The target was thiol peroxidase, with the sequence: MATVTLKGNPFETVGNLPKVGDKAPDFSVVKDDLSDLNLTDISGRIVLNIFPSIDTDTCAMSVRQFNQKATTLDNTTVVCISKDLPFALARFCGAEGLHKVEVGSAFRSSFGEDYGVTVKTGPLKGLLSRAVVVIDENGKVIYTEQVAETADEPDYDAALNALN

The starting design was a 90-residue minibinder: SELDRSDRELPENFLALAEDMPSDEAGILWIFFGATDDGEREAVRDAIREDRARARRAFDRMERHLRARGSPEAEPFRREVREIRAEADQ

Folding the sequences together gives this model.
């Protein structure tokens, strides 16, 4: 399990992110149109942008940042994953006009446990901690970040540089 | 989401508010919402006794936030805050 903070208050996750070099765990999430998005449906490289809730400024900013940066990526899919219901994700994407990223809800999947990111302790338990995972075209994890302070944005440049 | 997610609604409201508040006030709400046993609740009472004005500011911010969003949790929150503040005064 990892220890992370919100405004300096510590809490723990249920496990750890996959290690660089590991085969990425499978996942299935529910898109904003209620269809499934499975790891095996995605070709090419994958960036997982994982966060607690789209209803907060930092989470929303991470989606906007990856949406903008995805415009320069070849053969790469960005999937933004949270425990928000698909309805909330649809409202956000519709209002923001964000079309370069996929959004996925883990509300009924084991994604958070399989990737070790579900919050286990504290008042945010059940939500996903903030993290980034980059997966190459062969399904291998090539970058991870467990964001130490939940109010901070992830390191976008480090994640995207892993694709070079 | 409008689906009843009382566990999710409070964590999401707290997360949204905490990003913009002083860390020491966020800390009080953190232990308040995380308290599940008597020892953790005593920590909340101790935090109140340590600085009552700070605790009042933190709780007032959360209540205002819940009311501004029309949350059904505003009244249960206010009632619980009254109870634990009274306990801290004993």
């Amino acid at each position: 399990m990892a220890t992370v903070t919100l405004k300096g208050n510590p809490f723990e996750t249920v496990g750890n992110l996959p290690k660089v070099g590991d085969k990425a765990p499978d996942f299935s999430v529910v898109k904003d149109d209620l269809s499934d998005l499975n790891l095996t449906d995605i070709s090419g490289r994958i960036v997982l942008n994982i966060f607690p809730s789209i209803d907060t400024d930092t989470c929303a900013m991470s989606v906007r940042q990856f949406n903008q940066k995805a415009t320069t990526l070849d053969n790469t899919t960005v999937v933004c994953i949270s425990k928000d219901l698909p309805f909330a994700l649809a409202r956000f994407c519709g209002a923001e006009g964000l079309h370069k990223v996929e959004v996925g809800s883990a509300f009924r999947s084991s994604f958070g446990e399989d990737y070790g990111v579900t919050v286990k302790t504290g008042p945010l338990k059940g939500l996903l901690s903030r993290a980034v995972v980059v997966i190459d075209e062969n399904g291998k994890v090539i970058y991870t970040e467990q964001v130490a302070e939940t109010a901070d944005e992830p390191d976008y440049d480090a994640a995207l540089n892993a694709l070079n | 989401s409008e689906l009843d997610r009382s566990d999710r609604e409070l964590p999401e409201n707290f997360l949204a508010l905490a990003e913009d508040m002083p860390s020491d006030e966020a800390g009080i709400l953190w232990i308040f919402f995380g308290a599940t046993d008597d020892g953790e609740r005593e920590a909340v009472r101790d935090a109140i006794r340590e600085d009552r004005a700070r605790a009042r500011r933190a709780f007032d911010r959360m209540e205002r936030h819940l009311r501004a969003r029309g949350s059904p949790e505003a009244e249960p929150f206010r009632r619980e805050v009254r109870e634990i503040r009274a306990e801290a005064d004993q």

The site on the target consisted mostly of loops. It offered nonpolar side chains at Leu6, Phe11, Pro52, Pro123, Leu124 and Leu127, hydroxyl groups at Ser53, Thr56 and Thr58, and charges at Lys7, Asp55, Asp57, Lys83 and Asp84. All structures and outcomes described here were computed predictions, not experimental measurements.

Each design mutated the running best binder and was compared with it. Initially this was the starting design, which could not be placed reliably on the target.

## Design 1: position 11

Consider first binder proline 11 to alanine, in helix 1, where the proline had no assignable contacts. The mutation left predicted binding about the same. Ala11 rested against target Leu124 and Leu127, but although alanine generally suits a helix better than proline, this brought no clear advantage, and it was not kept.

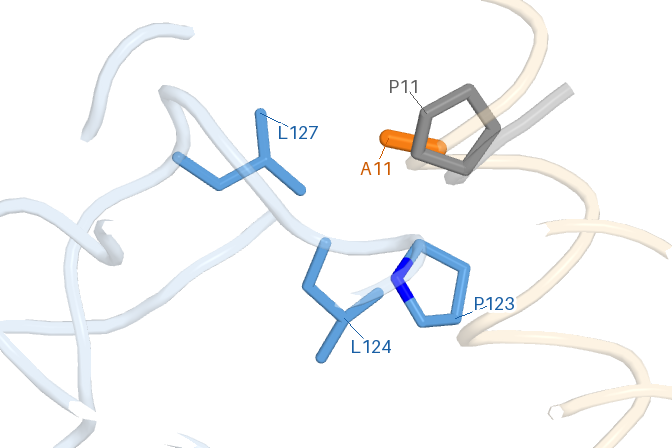
Proline 11 to alanine, with the old side chain gray, the new one orange, and target Pro123, Leu124 and Leu127 blue. Only one of the repeated predictions is pictured each time, with dashes for its possible hydrogen bonds; the discussion ignores those that don't recur across predictions.

## Design 2: positions 3 and 5

Leucine 3 to tryptophan and arginine 5 to methionine altered binder loop residues with no known partners. Predicted binding trailed that of the running best. The added hydrophobic surface produced no dependable binding orientation.

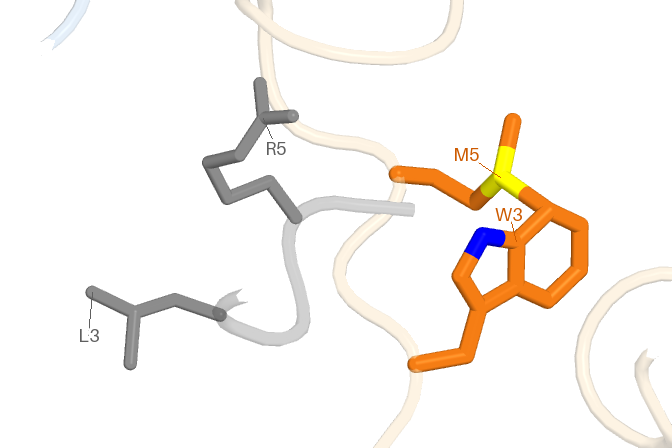
Leucine 3 to tryptophan and arginine 5 to methionine, with the old binder overlaid on the new pose and no target residue near enough to draw.

## Design 3: positions 16 and 26

Alanine 16 to threonine in binder helix 1 accompanied alanine 26 to glutamate in helix 2. Neither alanine had defined contacts. The predicted effect was unfavorable, and placement stayed uncertain. Threonine's lower helix propensity may have contributed, but the mutations were not tested separately.

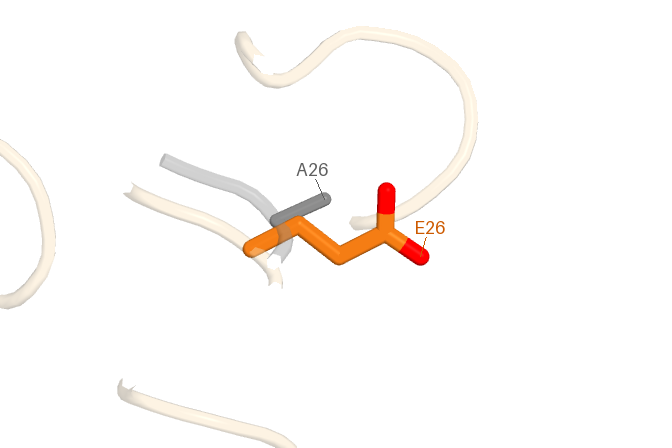
Alanine 26 to glutamate, with the old binder overlaid on the new pose and no target residue within drawing range.

## Design 4: positions 12 and 19

Next take glutamate 12 to aspartate and glutamate 19 to aspartate, both in binder helix 1 and without established partners. Together they hurt predicted binding. They preserved charge while shortening reach, but no reliable complex emerged to show whether reach mattered.

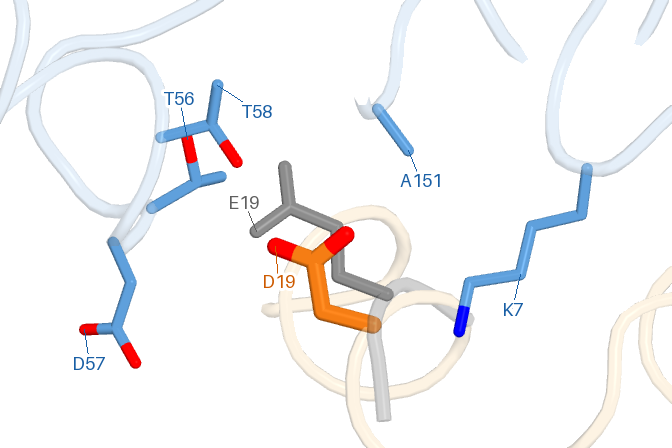
Glutamate 19 to aspartate, with target Lys7, Thr56, Asp57, Thr58 and Ala151.

## Design 5: position 23

Serine 23 to tryptophan enlarged a residue of binder helix 2 whose contacts were unknown. Modelled binding fell below that of the running best. The variant found no settled position, so a poor fit for the bulky ring was only a possibility.

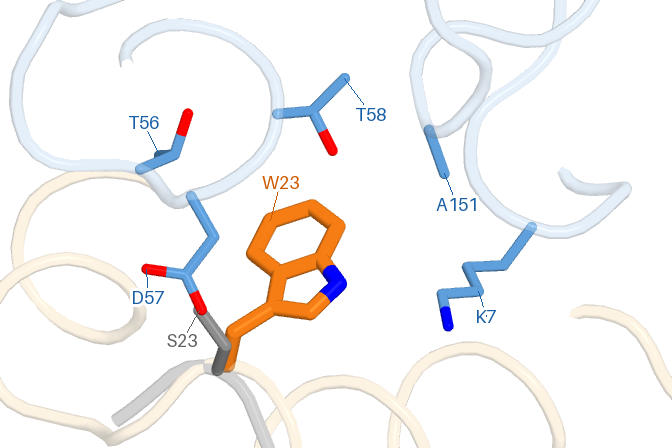
Serine 23 to tryptophan, with the old binder overlaid on the new pose beside target Lys7, Thr56, Asp57, Thr58 and Ala151.

## Design 6: position 27

Glycine 27 to alanine added a methyl group to binder helix 2, at a position without identified partners. The computed effect on binding was unfavorable. Alanine usually stabilizes a helix relative to glycine, and the still uncertain complex left the loss unexplained.

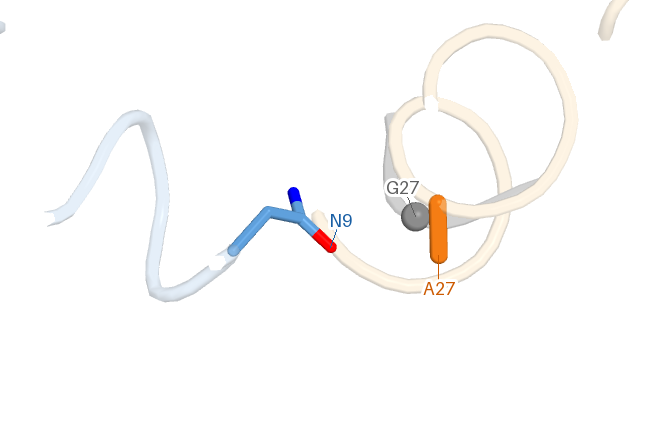
Glycine 27 to alanine, with target Asn9.

## Design 7: positions 18 and 23

Now consider alanine 18 to tryptophan with serine 23 to tryptophan, in binder helices 1 and 2. Neither original residue had dependable contacts. The pair weakened predicted binding and gave no reliable placement, so a second large ring did not rescue Trp23.

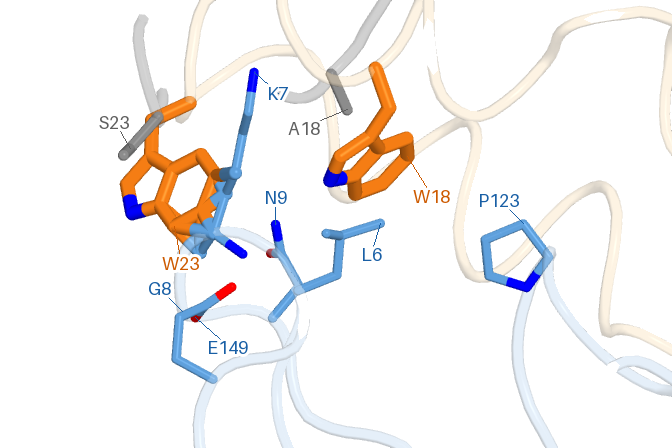
Alanine 18 and serine 23 to tryptophan, with target Leu6, Lys7, Gly8, Asn9, Pro123 and Glu149.

## Design 8: positions 11 and 23

Proline 11 to tryptophan and serine 23 to alanine changed binder helices 1 and 2, again where contacts were undefined. Predicted binding lagged behind that of the running best. No trustworthy interface appeared, and neither mutation could be blamed individually.

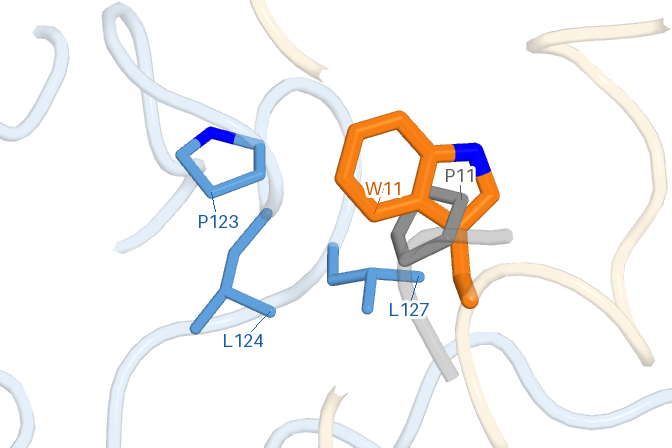
Proline 11 to tryptophan, with target Pro123, Leu124 and Leu127.

## Design 9: positions 18 and 30

Alanine 18 to tryptophan and tryptophan 30 to methionine added an aromatic side chain to binder helix 1 and removed one from helix 2. The old residues' partners were unknown. The predicted effect was unfavorable, with no reliable contacts to explain it. The starting design remained the running best.

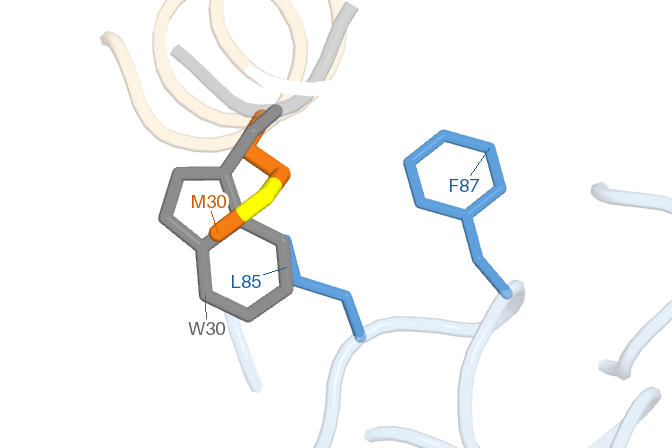
Tryptophan 30 to methionine, with the old binder overlaid on the new pose beside target Leu85 and Phe87.

## Design 10: positions 12 and 20

Turn to glutamate 12 to arginine and aspartate 20 to arginine, which reversed charges in binder helix 1 that had no assigned partners. They helped predicted binding, and this design became the running best.

Arg12 lay against target Ser53 and Leu127, while Arg20 formed a salt bridge with target Asp57. Positive charge probably suited a surface bearing Asp55, Asp57 and Asp84 better than the original acids had, although the credit belonged to the pair.

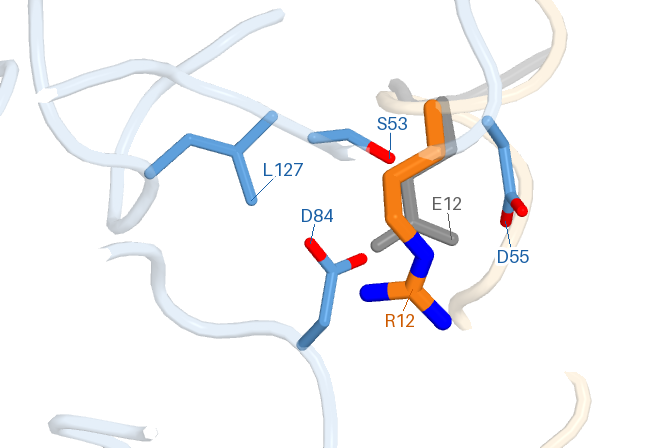
Glutamate 12 to arginine, with target Ser53, Asp55, Asp84 and Leu127.

## Design 11: position 21

Methionine 21 to glutamate replaced a binder loop residue whose backbone hydrogen-bonded to target Lys7. Predicted binding fell far short of the running best, and the binder lost its defined placement. Glutamate could in principle make the same backbone bond, so it may have disturbed the loop's shape or brought unwelcome charge toward the target's aspartates. Met21 was retained.

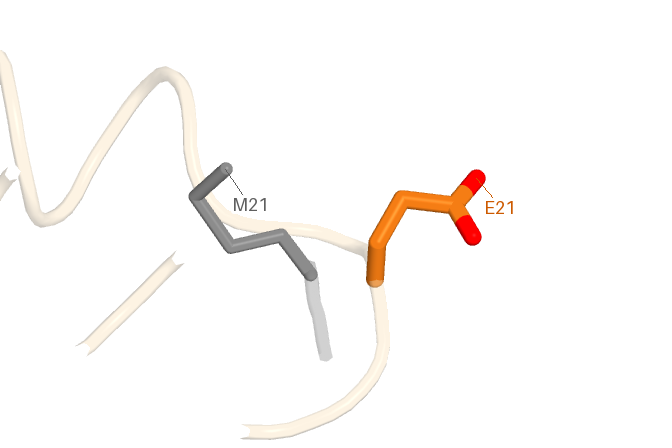
Methionine 21 to glutamate, with the variant overlaid on the earlier design's pose and no target residue near enough to draw.

## Design 12: position 30

Tryptophan 30 to phenylalanine trimmed a side chain in binder helix 2 that touched target Leu6, Asn9, Phe11 and Pro123. The predicted effect was strongly favorable, and the mutation was carried forward.

Phe30 kept the same neighbors. Elsewhere, binder Pro11 gained contact with target Leu127, and binder Ala16 lost contact with target Thr56. The smaller ring may have fitted this largely nonpolar patch better and let the binder settle differently, though contacts alone did not explain so large a gain.

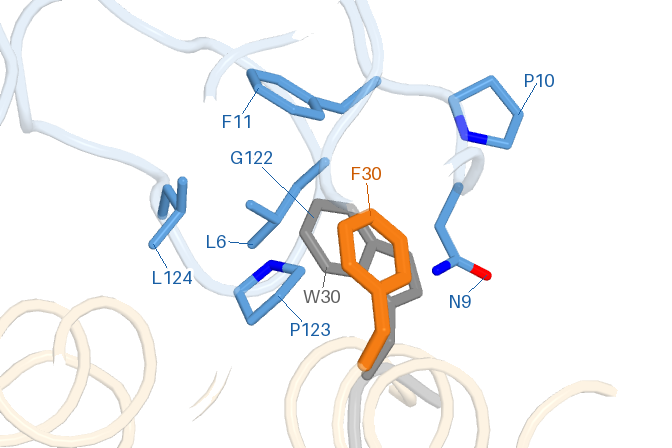
Tryptophan 30 to phenylalanine, with target residues including Leu6, Asn9, Phe11 and Pro123.

## Design 13: positions 11 and 23

Consider proline 11 to alanine together with serine 23 to alanine. Binder Pro11 had touched target Leu124 and Leu127, and binder Ser23 had touched target Lys7. The pair improved predicted binding, giving a new running best.

Ala11 retained only the Leu127 contact, and Ala23 stayed against Lys7. With no new partners, better helix stability was a plausible cause. Neither mutation could claim the gain, since Ala11 alone had been roughly neutral in the starting design and Ala23 was never tested alone.

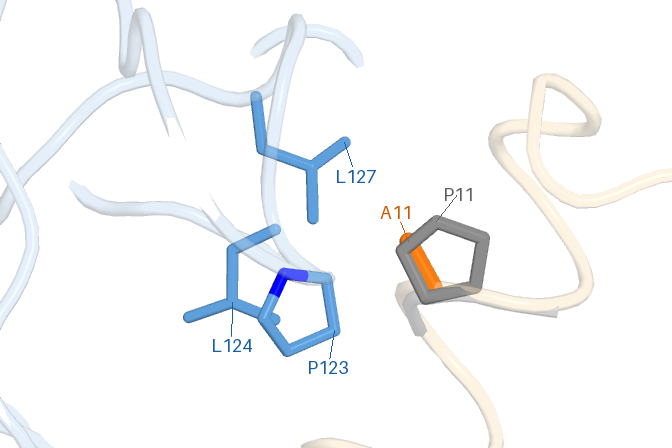
Proline 11 to alanine, with target Pro123, Leu124 and Leu127.

## Design 14: positions 23 and 26

Alanine 23 to aspartate and alanine 26 to serine put polar groups in binder helix 2, where both alanines had rested on target Lys7. Predicted binding trailed the running best by a wide margin, and the alanines stayed.

Asp23 kept its contact with Lys7 and added a salt bridge, and the backbone of binder Ala18 gained a hydrogen bond to that lysine, but Ser26 only grazed it. The new polar bonds perhaps failed to repay the lost packing and the cost of stripping water from polar groups.

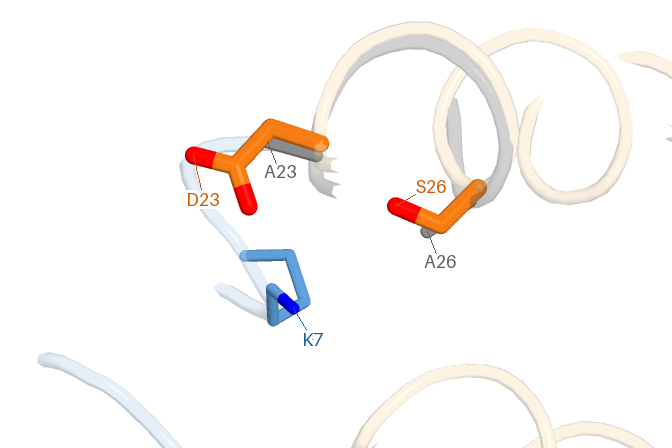
Alanine 23 to aspartate and alanine 26 to serine, with target Lys7.

## Design 15: position 33

Phenylalanine 33 to tyrosine added a hydroxyl to a ring in binder helix 2 that leaned on target Pro123. The predicted effect was strongly unfavorable, and the mutation was dropped. Tyr33 still touched Pro123, so the contacts offered no explanation. The hydroxyl may have been partly buried without a hydrogen-bond partner.

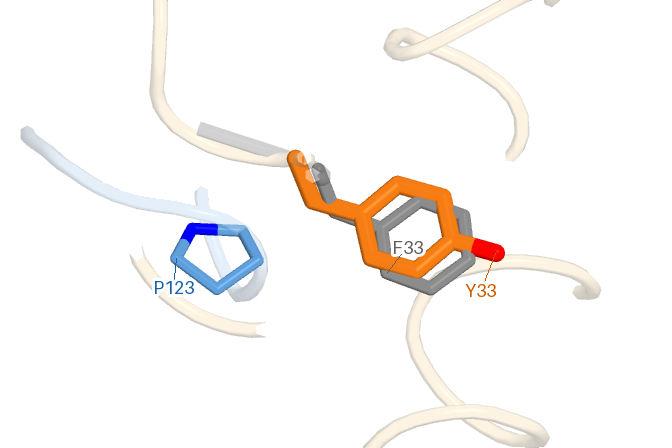
Phenylalanine 33 to tyrosine, with target Pro123.

## The resulting binder

Design 13 was the best overall, with predicted binding far better than that of the start and a confidently modelled interface. It carried proline 11 to alanine, glutamate 12 to arginine, aspartate 20 to arginine, serine 23 to alanine and tryptophan 30 to phenylalanine.

Its sequence was: SELDRSDRELARNFLALAERMPADEAGILFIFFGATDDGEREAVRDAIREDRARARRAFDRMERHLRARGSPEAEPFRREVREIRAEADQ

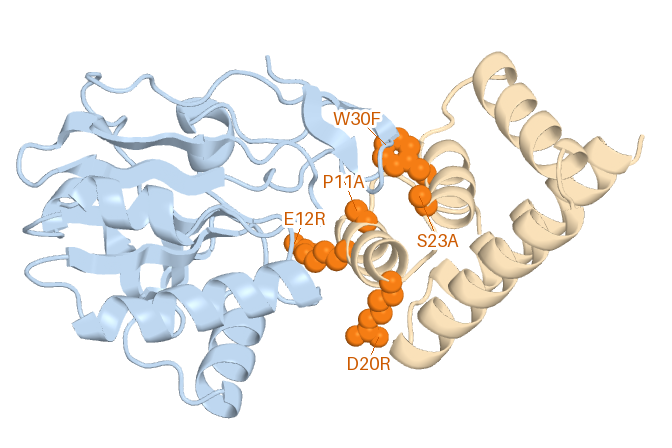
The whole final complex, with the target pale blue, the binder pale orange and side chains that differ from the start as orange spheres.

Along binder helix 1, the predictions favored arginines facing the target's acids: in the final complex, Arg12 formed a salt bridge with target Asp84, and Arg20 with target Asp57. Binder Arg69, in helix 4, paired with target Asp55, while binder Glu19 hydrogen-bonded to target Thr56 and Thr58 and the backbone of Asp57 and Thr58. Binder Phe14 and Leu15, never varied, supplied nonpolar contact with target Leu6 and Leu124.

In binder helix 2, the predictions favored phenylalanine at position 30, against target Leu6, Asn9, Phe11 and Pro123, and at position 33, against Pro123. They also favored small alanines at binder positions 23 and 26 beside target Lys7, and at 11 beside target Leu127, although that evidence came from paired mutations. The clearest things to avoid in the binder were tryptophan at 30, tyrosine at 33, glutamate in place of Met21, and aspartate and serine together at 23 and 26, even though that pair offered an extra salt bridge.